Engineer: A tryptophan sits on a helix at this site, with methionines and histidines further along. The target is pyridoxamine 5'-phosphate oxidase from Flavisolibacter, possibly just one domain: MIGHLTETECKGFLKKEIVGRIGCSVNDETYVVPVNYLFDGNNIIAHSQEGKKIEMMRLNPKVCFEADDMKTLKNWRSVIAWGTYKEITDDTEKWDTLHNFVNRMMHFKFSETALPPEIMPQRMHPRSGKLKTVVFKIIIDKLTGRYEIEDE

Our first baseline is this 72-residue minibinder: MSEEELERLLRRLAREFVEETDVEPSDVEFLMESAKDILVENGLYTPETTAEEAEERVRFIFRLLTRFASFR

Co-folded model of the target and the binder:
């Protein structure tokens, strides 16, 4: 059976995956690269070193994002998001965002279940300082999802 | 393992990851500080944590932060 995911199903899928691809463009040049990401319920959160994708997204912040789970040729899901690149420039916010990103990924690795937010440890000390790593989000305007599940 | 031993491990692995990936050397401080905080906050480092356990956990964190660095 081939079908479309609802918005709720698209968001649920994005929360479970940690790798996707960003598509960006400037004029006639297009570029697609993988990124590690975190979906916070509204935005794609990611980080990158300076380079081609960041230069392109600063010039044209309209981007797309794709994540998928290709188990077999007849059992797969794919979500495409269209949105707007927004760079996080405040150094304290960059540190907090990266720290939270890694903290969330640690729970995927070292916990059989995700800890509820109300019982997660608090960060011991706020951090600030200049980071060369670019931290950004994609503010999602539109989600679409497709799937195939093998019939009986 | 002691906090001093953990800090030596963090620095050694951060340098290793900078050499193996396209990560900027200036991000070594971020890698070390973030990994230490995360390990402590989640109970994944205590004085009872073995060097082997700590290394596995630090390597996972650093790989997560440096994955895809070559795709600029």
């Amino acid at each position: 059976m081939i079908g479309h995911l609802t918005e709720t199903e698209c968001k649920g899928f994005l929360k479970k995956e940690i790798v996707g691809r960003i598509g960006c463009s400037v004029n006639d040049e297009t570029y697609v690269v993988p990124v590690n990401y975190l979906f916070d319920g509204n935005n794609i959160i990611a980080h990158s070193q300076e380079g081609k994708k960041i230069e392109m997204m600063r010039l044209n912040p309209k981007v797309c994002f794709e994540a998928d789970d290709m188990k077999t040729l007849k059992n797969w899901r794919s979500v495409i998001a269209w949105g707007t690149y927004k760079e996080i420039t405040d150094d304290t916010e960059k540190w907090d965002t990266l720290h939270n990103f890694v903290n969330r990924m640690m729970h995927f690795k070292f916990s059989e279940t995700a800890l509820p937010p109300e019982i997660m440890p608090q960060r011991m000390h706020p951090r600030s300082g200049k980071l060369k790593t670019v931290v950004f989000k994609i503010i999602i305007d539109k989600l679409t999802g497709r799937y195939e599940i093998e019939d009986e | 393992m002691s906090e001093e031993e953990l800090e030596r491990l963090l620095r050694r692995l951060a340098r290793e990851f900078v050499e193996e990936t396209d990560v900027e050397p200036s991000d070594v401080e971020f890698l070390m500080e973030s990994a230490k905080d995360i390990l402590v906050e989640n109970g994944l480092y205590t004085p009872e944590t073995t060097a082997e356990e700590a290394e596995e956990r630090v390597r996972f964190i650093f790989r997560l932060l440096t994955r895809f660095a070559s795709f600029r």

Analyst: Every structure and binding change here is computed, not measured. The binder's second helix lies along the target helix bearing that tryptophan, W95. Its third helix and tail reach the target strand around P34.

Engineer: Would I regret ordering D27N, E56Q and F71P together?

Analyst: Probably; predicted binding gets worse. In the baseline, D27 hydrogen-bonds to target T133, E56 grazes target K109, and F71 rests on target V33 and P34, its backbone bonding to K53. Proline restricts the backbone and might disturb that tail, but the variant has no reliable placement to check.

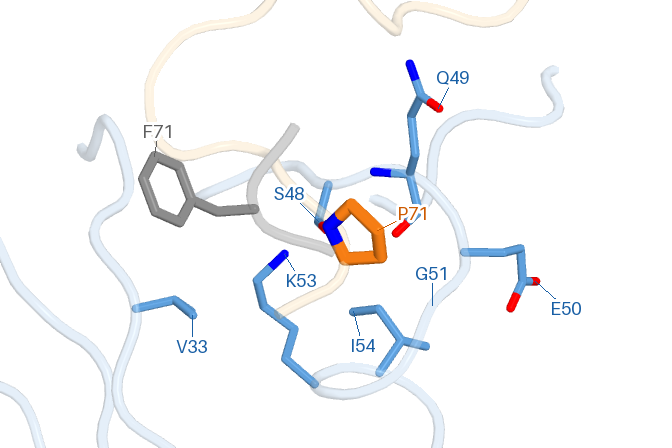
F71P overlaid on the earlier pose near target V33 and K53, with the old side chain gray, the new orange and target residues blue. Each close-up shows one of several predicted models, with close polar atoms joined by dashes; only those that persist from model to model count as bonds in the text.

Engineer: Is D27F, E41R, F68G and F71D an upgrade?

Analyst: More of a predicted sidegrade, so the baseline stays. The binder shifts: F27 finds target W95 and L131, and D71 hydrogen-bonds to target S48. R41 loses the bond to target H99, and G68 gives up the ring's contacts with target V19 and P34 through N36. Gains in the new pose may offset those losses.

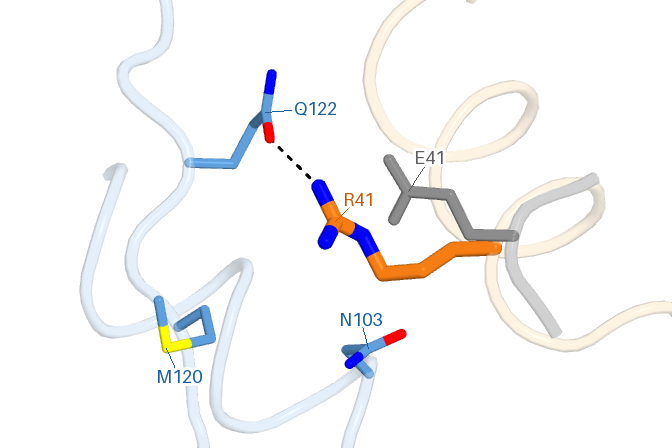
E41R near target N103, M120 and Q122, with the old binder overlaid on the new pose.

Engineer: Is it correct that E24K, L44E, L65T and F71L together outperform the baseline?

Analyst: Incorrect; they're predicted to underperform, with no dependable pose. Binder L44 touched target F110 and L65 touched target V102, so polar replacements plausibly suit those greasy surfaces poorly. F71L also removes the ring beside target P34.

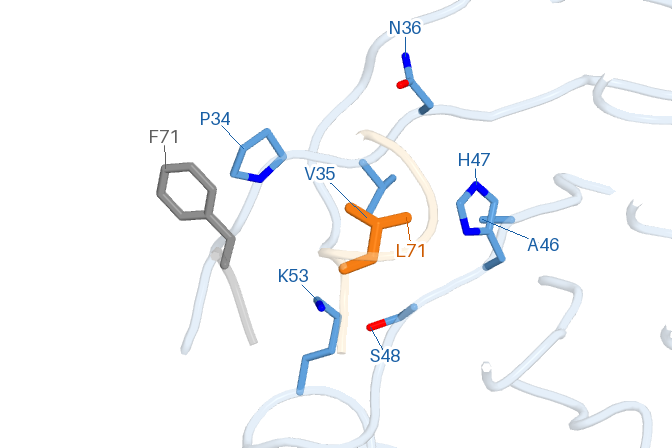
F71L overlaid on the earlier pose near target P34 and K53.

Engineer: True or false: E56A with R72L changes binding very little.

Analyst: False; predicted binding deteriorates. Binder R72 hydrogen-bonds to target Q49 and pairs backbones with K52 and K53. Leucine's side chain cannot hydrogen-bond, which may matter more than trimming the peripheral E56, though the variant's position is too uncertain to tell.

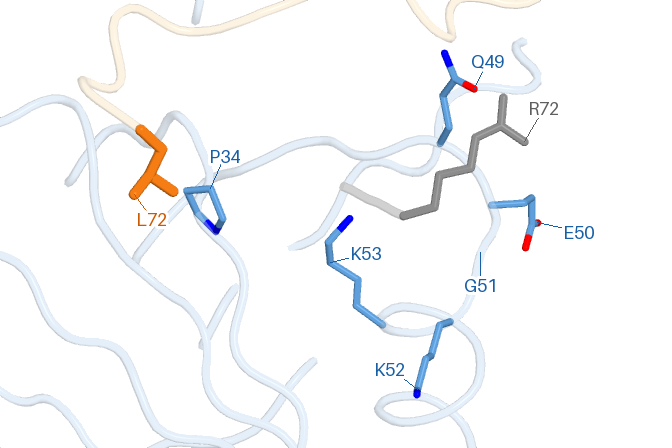
R72L overlaid on the earlier pose near target Q49, K52 and K53.

Engineer: Do V23A, E24I, E56R and F68I undermine what the baseline does well?

Analyst: Yes, they're predicted to, and no clear pose emerges. Binder V23 and E24 only skimmed target Q49, whereas F68 lay against the target's strands. Swapping its flat ring for a branched chain is a suspect, although a variant with glycine there kept pace in a shifted pose.

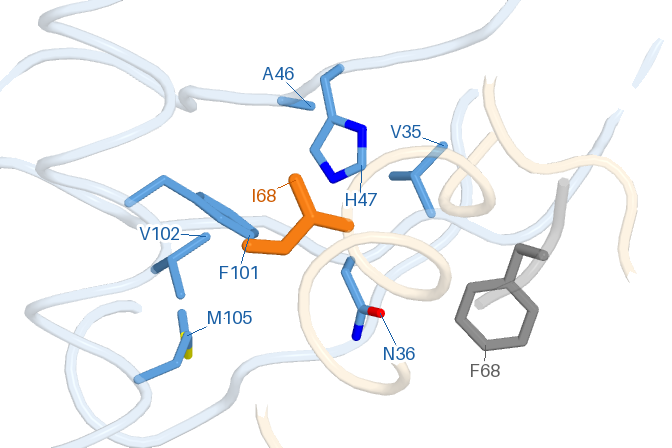
F68I overlaid on the earlier pose near target V35 and N36.

Engineer: Is D27F, L44W, E56Q and L64M an order I'd regret?

Analyst: Not really; predicted binding is about unchanged, and the baseline stands. The larger W44 reaches target M106 and H107 as well as F110. M64 keeps target M105 but loses F101 and V102, while F27 touches target T133 without hydrogen-bonding. The trades appear to cancel.

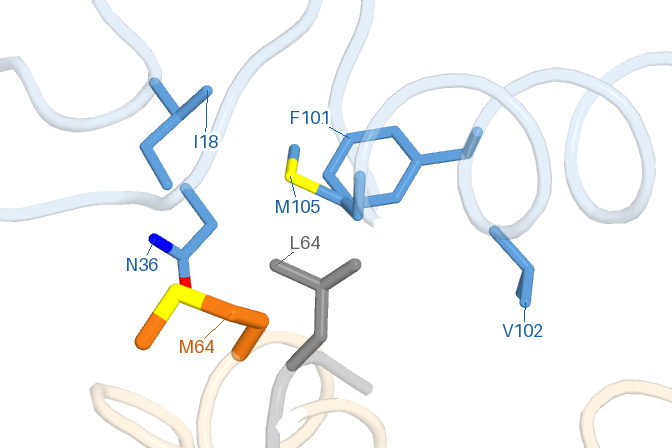
L64M near target F101, V102 and M105.

Engineer: Is E56T with F68V an upgrade?

Analyst: No, a predicted downgrade, without a trustworthy pose. Valine probably covers less of target V19 and P34 than the binder's ring did. Position 56 changes too, so F68V isn't isolated.

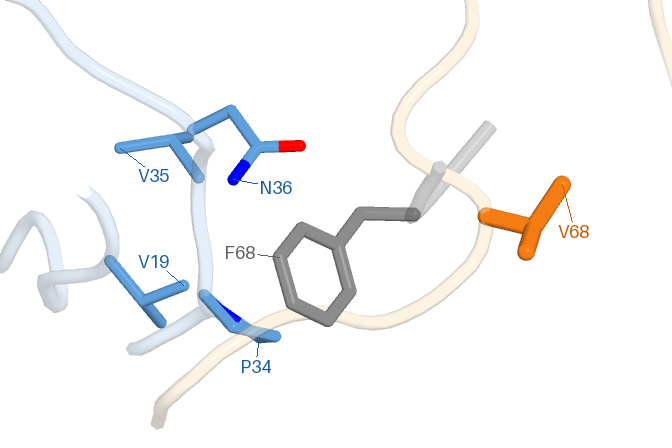
F68V overlaid on the earlier pose near target V19 and P34 through N36.

Engineer: Would it be correct to say D27E, E56F, L64F and R67K beat the baseline?

Analyst: Incorrect; the variant is expected to underperform. Binder L64 nestled against target F101, V102 and M105, and R67 against N36. A rigid ring at 64 might crowd that patch, but the docking is too doubtful to confirm it.

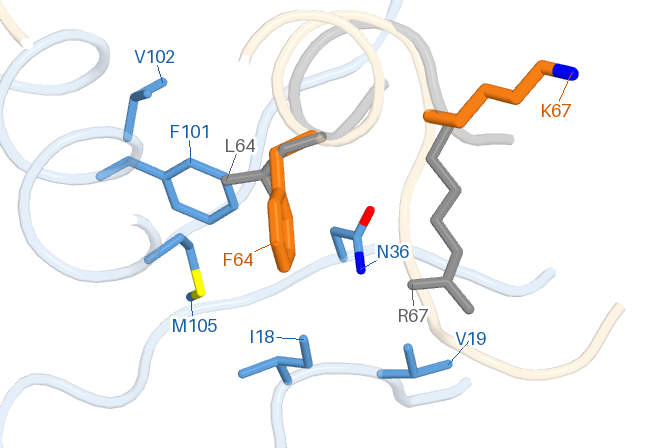
L64F and R67K overlaid on the earlier pose near target N36, F101 and M105.

Engineer: True or false: S26D with I38V makes little difference.

Analyst: False; predicted binding improves, and this becomes the baseline. Serine merely touched target K132, while D26 adds a salt bridge to it. The smaller V38 lets go of target H99 but retains V102, N103 and M106. Charge pairing is an appealing explanation, though either edit could contribute.

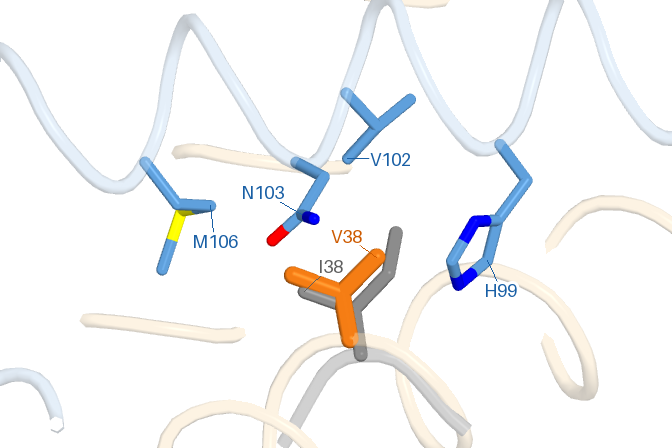
I38V near target H99, V102, N103 and M106.

Engineer: Do D22N, D26A and D27G undermine that baseline?

Analyst: Yes, the prediction says so. A26 loses the salt bridge to target K132, G27 the hydrogen bond to target T133, and N22 the backbone bond to target Q49. Stripping these acids probably loosens the hold on the target's loops.

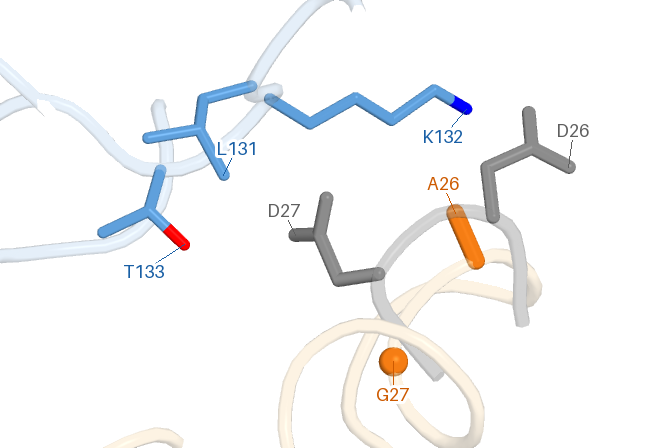
D27G and D26A near target L131, K132 and T133.

Engineer: Would I regret D22L, D27W, L65N and F68H?

Analyst: Very probably; predicted binding gets far worse, and the binder finds no convincing position. Greasy side chains replace acids near target Q49 and T133, while more polar ones replace those against target V102, V19 and P34. Either mismatch could hurt.

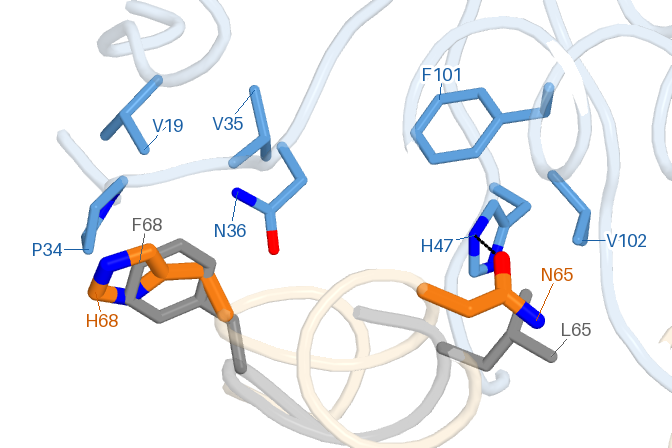
F68H and L65N near target V19, P34 and V102.

Engineer: Is E41Q with R57E an upgrade?

Analyst: No, it's modelled as a downgrade. Q41 still hydrogen-bonds to target H99, and E57 trades contact with target F110 for a salt bridge to K109. But binder D37 loses its bridge to target R127, and binder L44 and F60 lose hydrophobic contacts. A new ion pair can apparently come at too high a price.

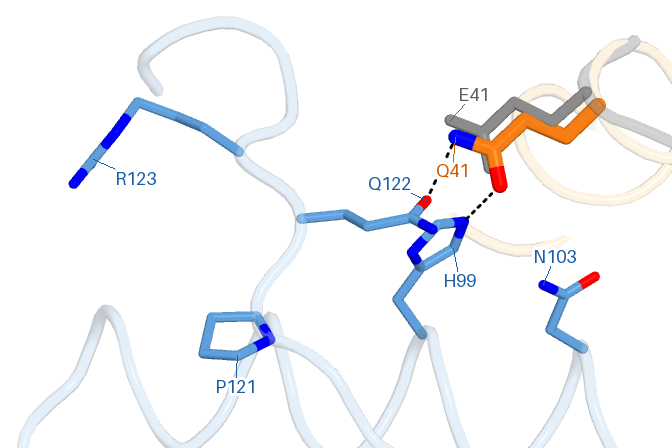
E41Q near target H99 and N103.

Engineer: Is it correct that D27S, E41D, L64Q and R72Y outperform the baseline?

Analyst: Incorrect; they underperform in the prediction. The shorter S27 and D41 lose hydrogen bonds to target T133 and H99. Q64 gains a backbone bond to target H47 but leaves F101, and Y72 moves from target Q49 to V33 and P34. The binder's bridge to target K132 also disappears.

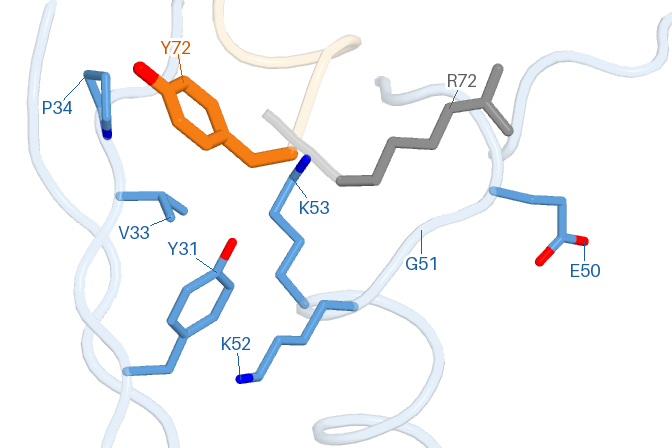
R72Y near target V33, P34, K52 and K53.

Engineer: True or false: F17L, N42S and F60R change binding very little.

Analyst: False; predicted binding improves greatly, giving a new baseline. S42 trades hydrogen bonds to target N103, H107 and L115 for contact with M120. R60 keeps target F110 but drops M106 and K109, and position 17 has no lasting target contact either way. Binder D27 now engages target K132 and the backbone of T133. These contacts don't explain so large a gain.

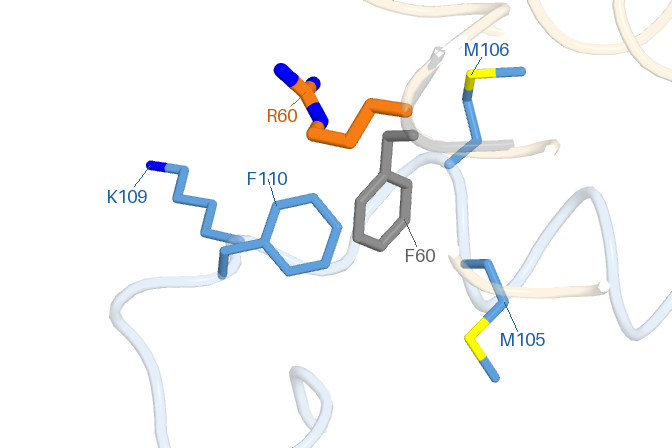
F60R near target M106, K109 and F110.

Engineer: Do D27N, V38I and F68P undermine it?

Analyst: Yes, severely in the prediction, with no credible pose. Proline removes the ring against target V19, P34 and V35 and probably distorts the binder's third helix. Neutralizing D27 beside target K132 may add to that. Restoring isoleucine beside target M106 can't be judged separately.

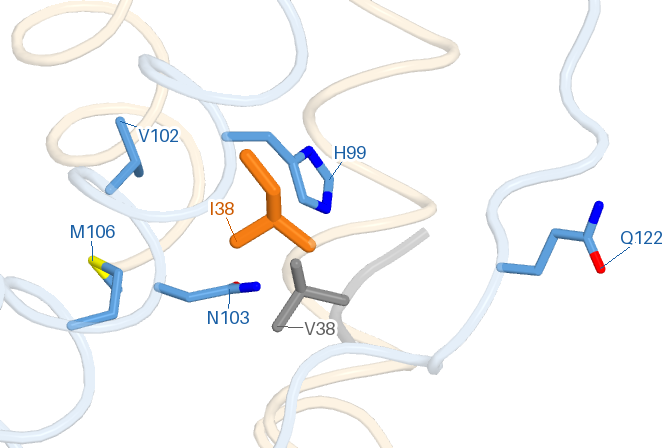
V38I near target V102, N103 and M106.

Engineer: Is S34H with R72L something I'd regret?

Analyst: Most likely; predicted binding is far worse. Binder S34 hydrogen-bonded to target H99 and touched V102; the bulkier histidine meets W95 instead. L72 keeps its backbone pairing with target K52 and K53 but loses the Q49 hydrogen bond. Binder D27 also loses its bonds to the target backbone, so several polar anchors go together.

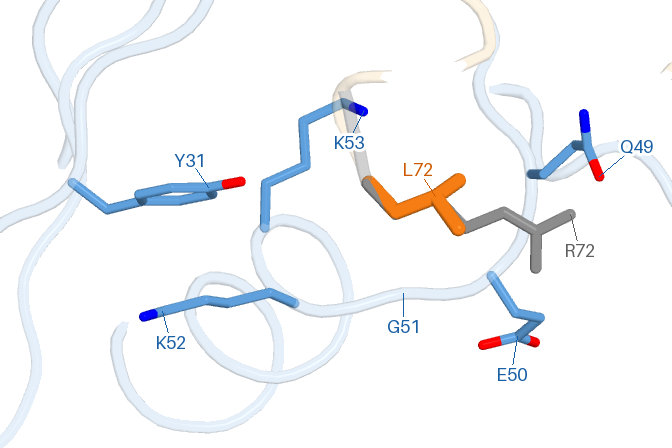
R72L near target Q49, K52 and K53.

Engineer: Is A35V, D37E, A54V and I61V an upgrade?

Analyst: Yes, a predicted upgrade, and the new baseline. V35 settles against target V102 and M106, which alanine hardly reached. The longer E37 leaves target H125 to touch H99 and form a salt bridge with R123. V61 retains target M105 and M106, and V54 stays off the interface. Better filling and charge pairing may outweigh binder D26 losing its bridge to target K132.

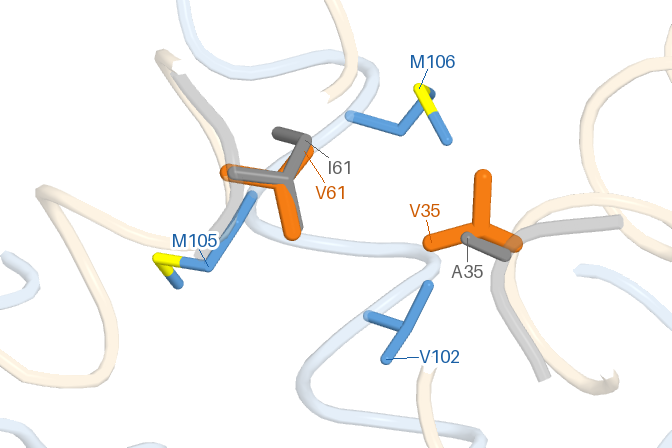
I61V and A35V near target V102, M105 and M106.

Engineer: Am I correct that V38W, L39F and L65A outperform that?

Analyst: Incorrect; they're predicted to underperform badly. W38 adds a hydrogen bond to target N103 and contact with H107, and F39 still touches target M106. However, A65 abandons target H47, F101 and M105, and binder D22 and D27 lose contacts on the target's loops. Extra bulk on one helix and a gap on the other may unseat the binder.

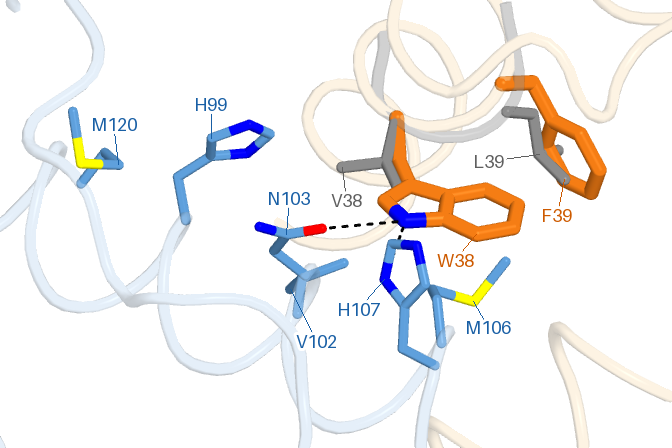
V38W and L39F near target N103, M106 and H107.

Engineer: True or false: F30T, E37W, E41G and R60F leave binding much the same.

Analyst: False; predicted binding deteriorates sharply, and the pose shifts. Binder F30 sat among target W95, L98, H125 and L131, whereas T30 reaches only K132. W37 finds target W95 but forfeits the R123 salt bridge, and G41 offers little. F60 gains target M105, M106 and K109, apparently not enough to compensate.

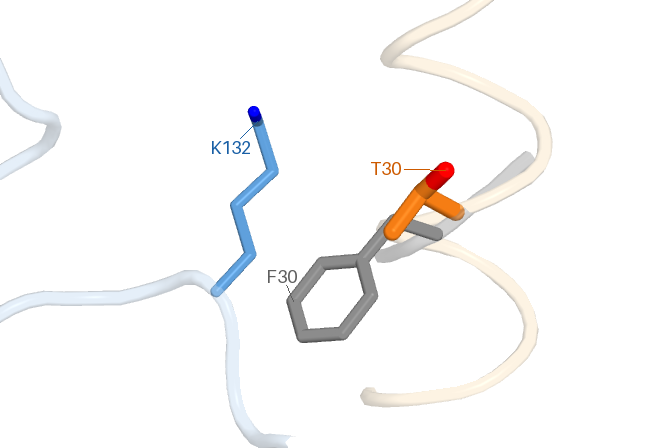
F30T near target K132, with the old binder overlaid on the new pose.

Engineer: Which design comes out best overall?

Analyst: The one carrying F17L, S26D, A35V, D37E, I38V, N42S, A54V, F60R and I61V. It has a confidently modelled interface and far better predicted binding than the start: MSEEELERLLRRLARELVEETDVEPDDVEFLMESVKEVLVESGLYTPETTAEEVEERVRRVFRLLTRFASFR

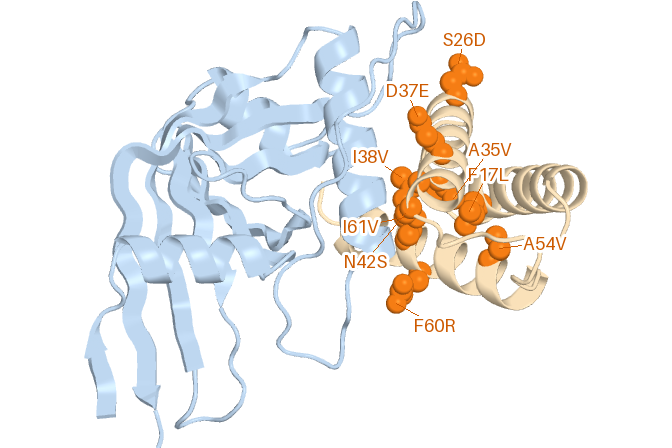
The final complex, with the target pale blue, the binder pale orange and side chains that differ from the start as orange spheres.

Engineer: What does this target want from a binder?

Analyst: The predictions favor a hydrophobic center with polar anchors around it, though grouped edits leave individual credit uncertain. Modest aliphatic side chains, binder V35, V38, L39, V61, L64 and L65, cover the target helix from F101 to M106. Binder F30 sits against target W95 and L98, while binder F68 and F71 cover the strand around target P34.

Around that center, the predictions favor an acid at binder 27 for the target's K132 and T133 backbone, a small hydroxyl at 34 for target H99, glutamate at 37 for target R123, and arginine at 72 for target Q49.

They argue against proline at binder 68 or 71, shrinking 30 or 65, making 64 or 65 polar, crowding 34 or 38, and stripping the acids from 22 through 27. A new contact is worth judging by what the rest of the interface gives up for it.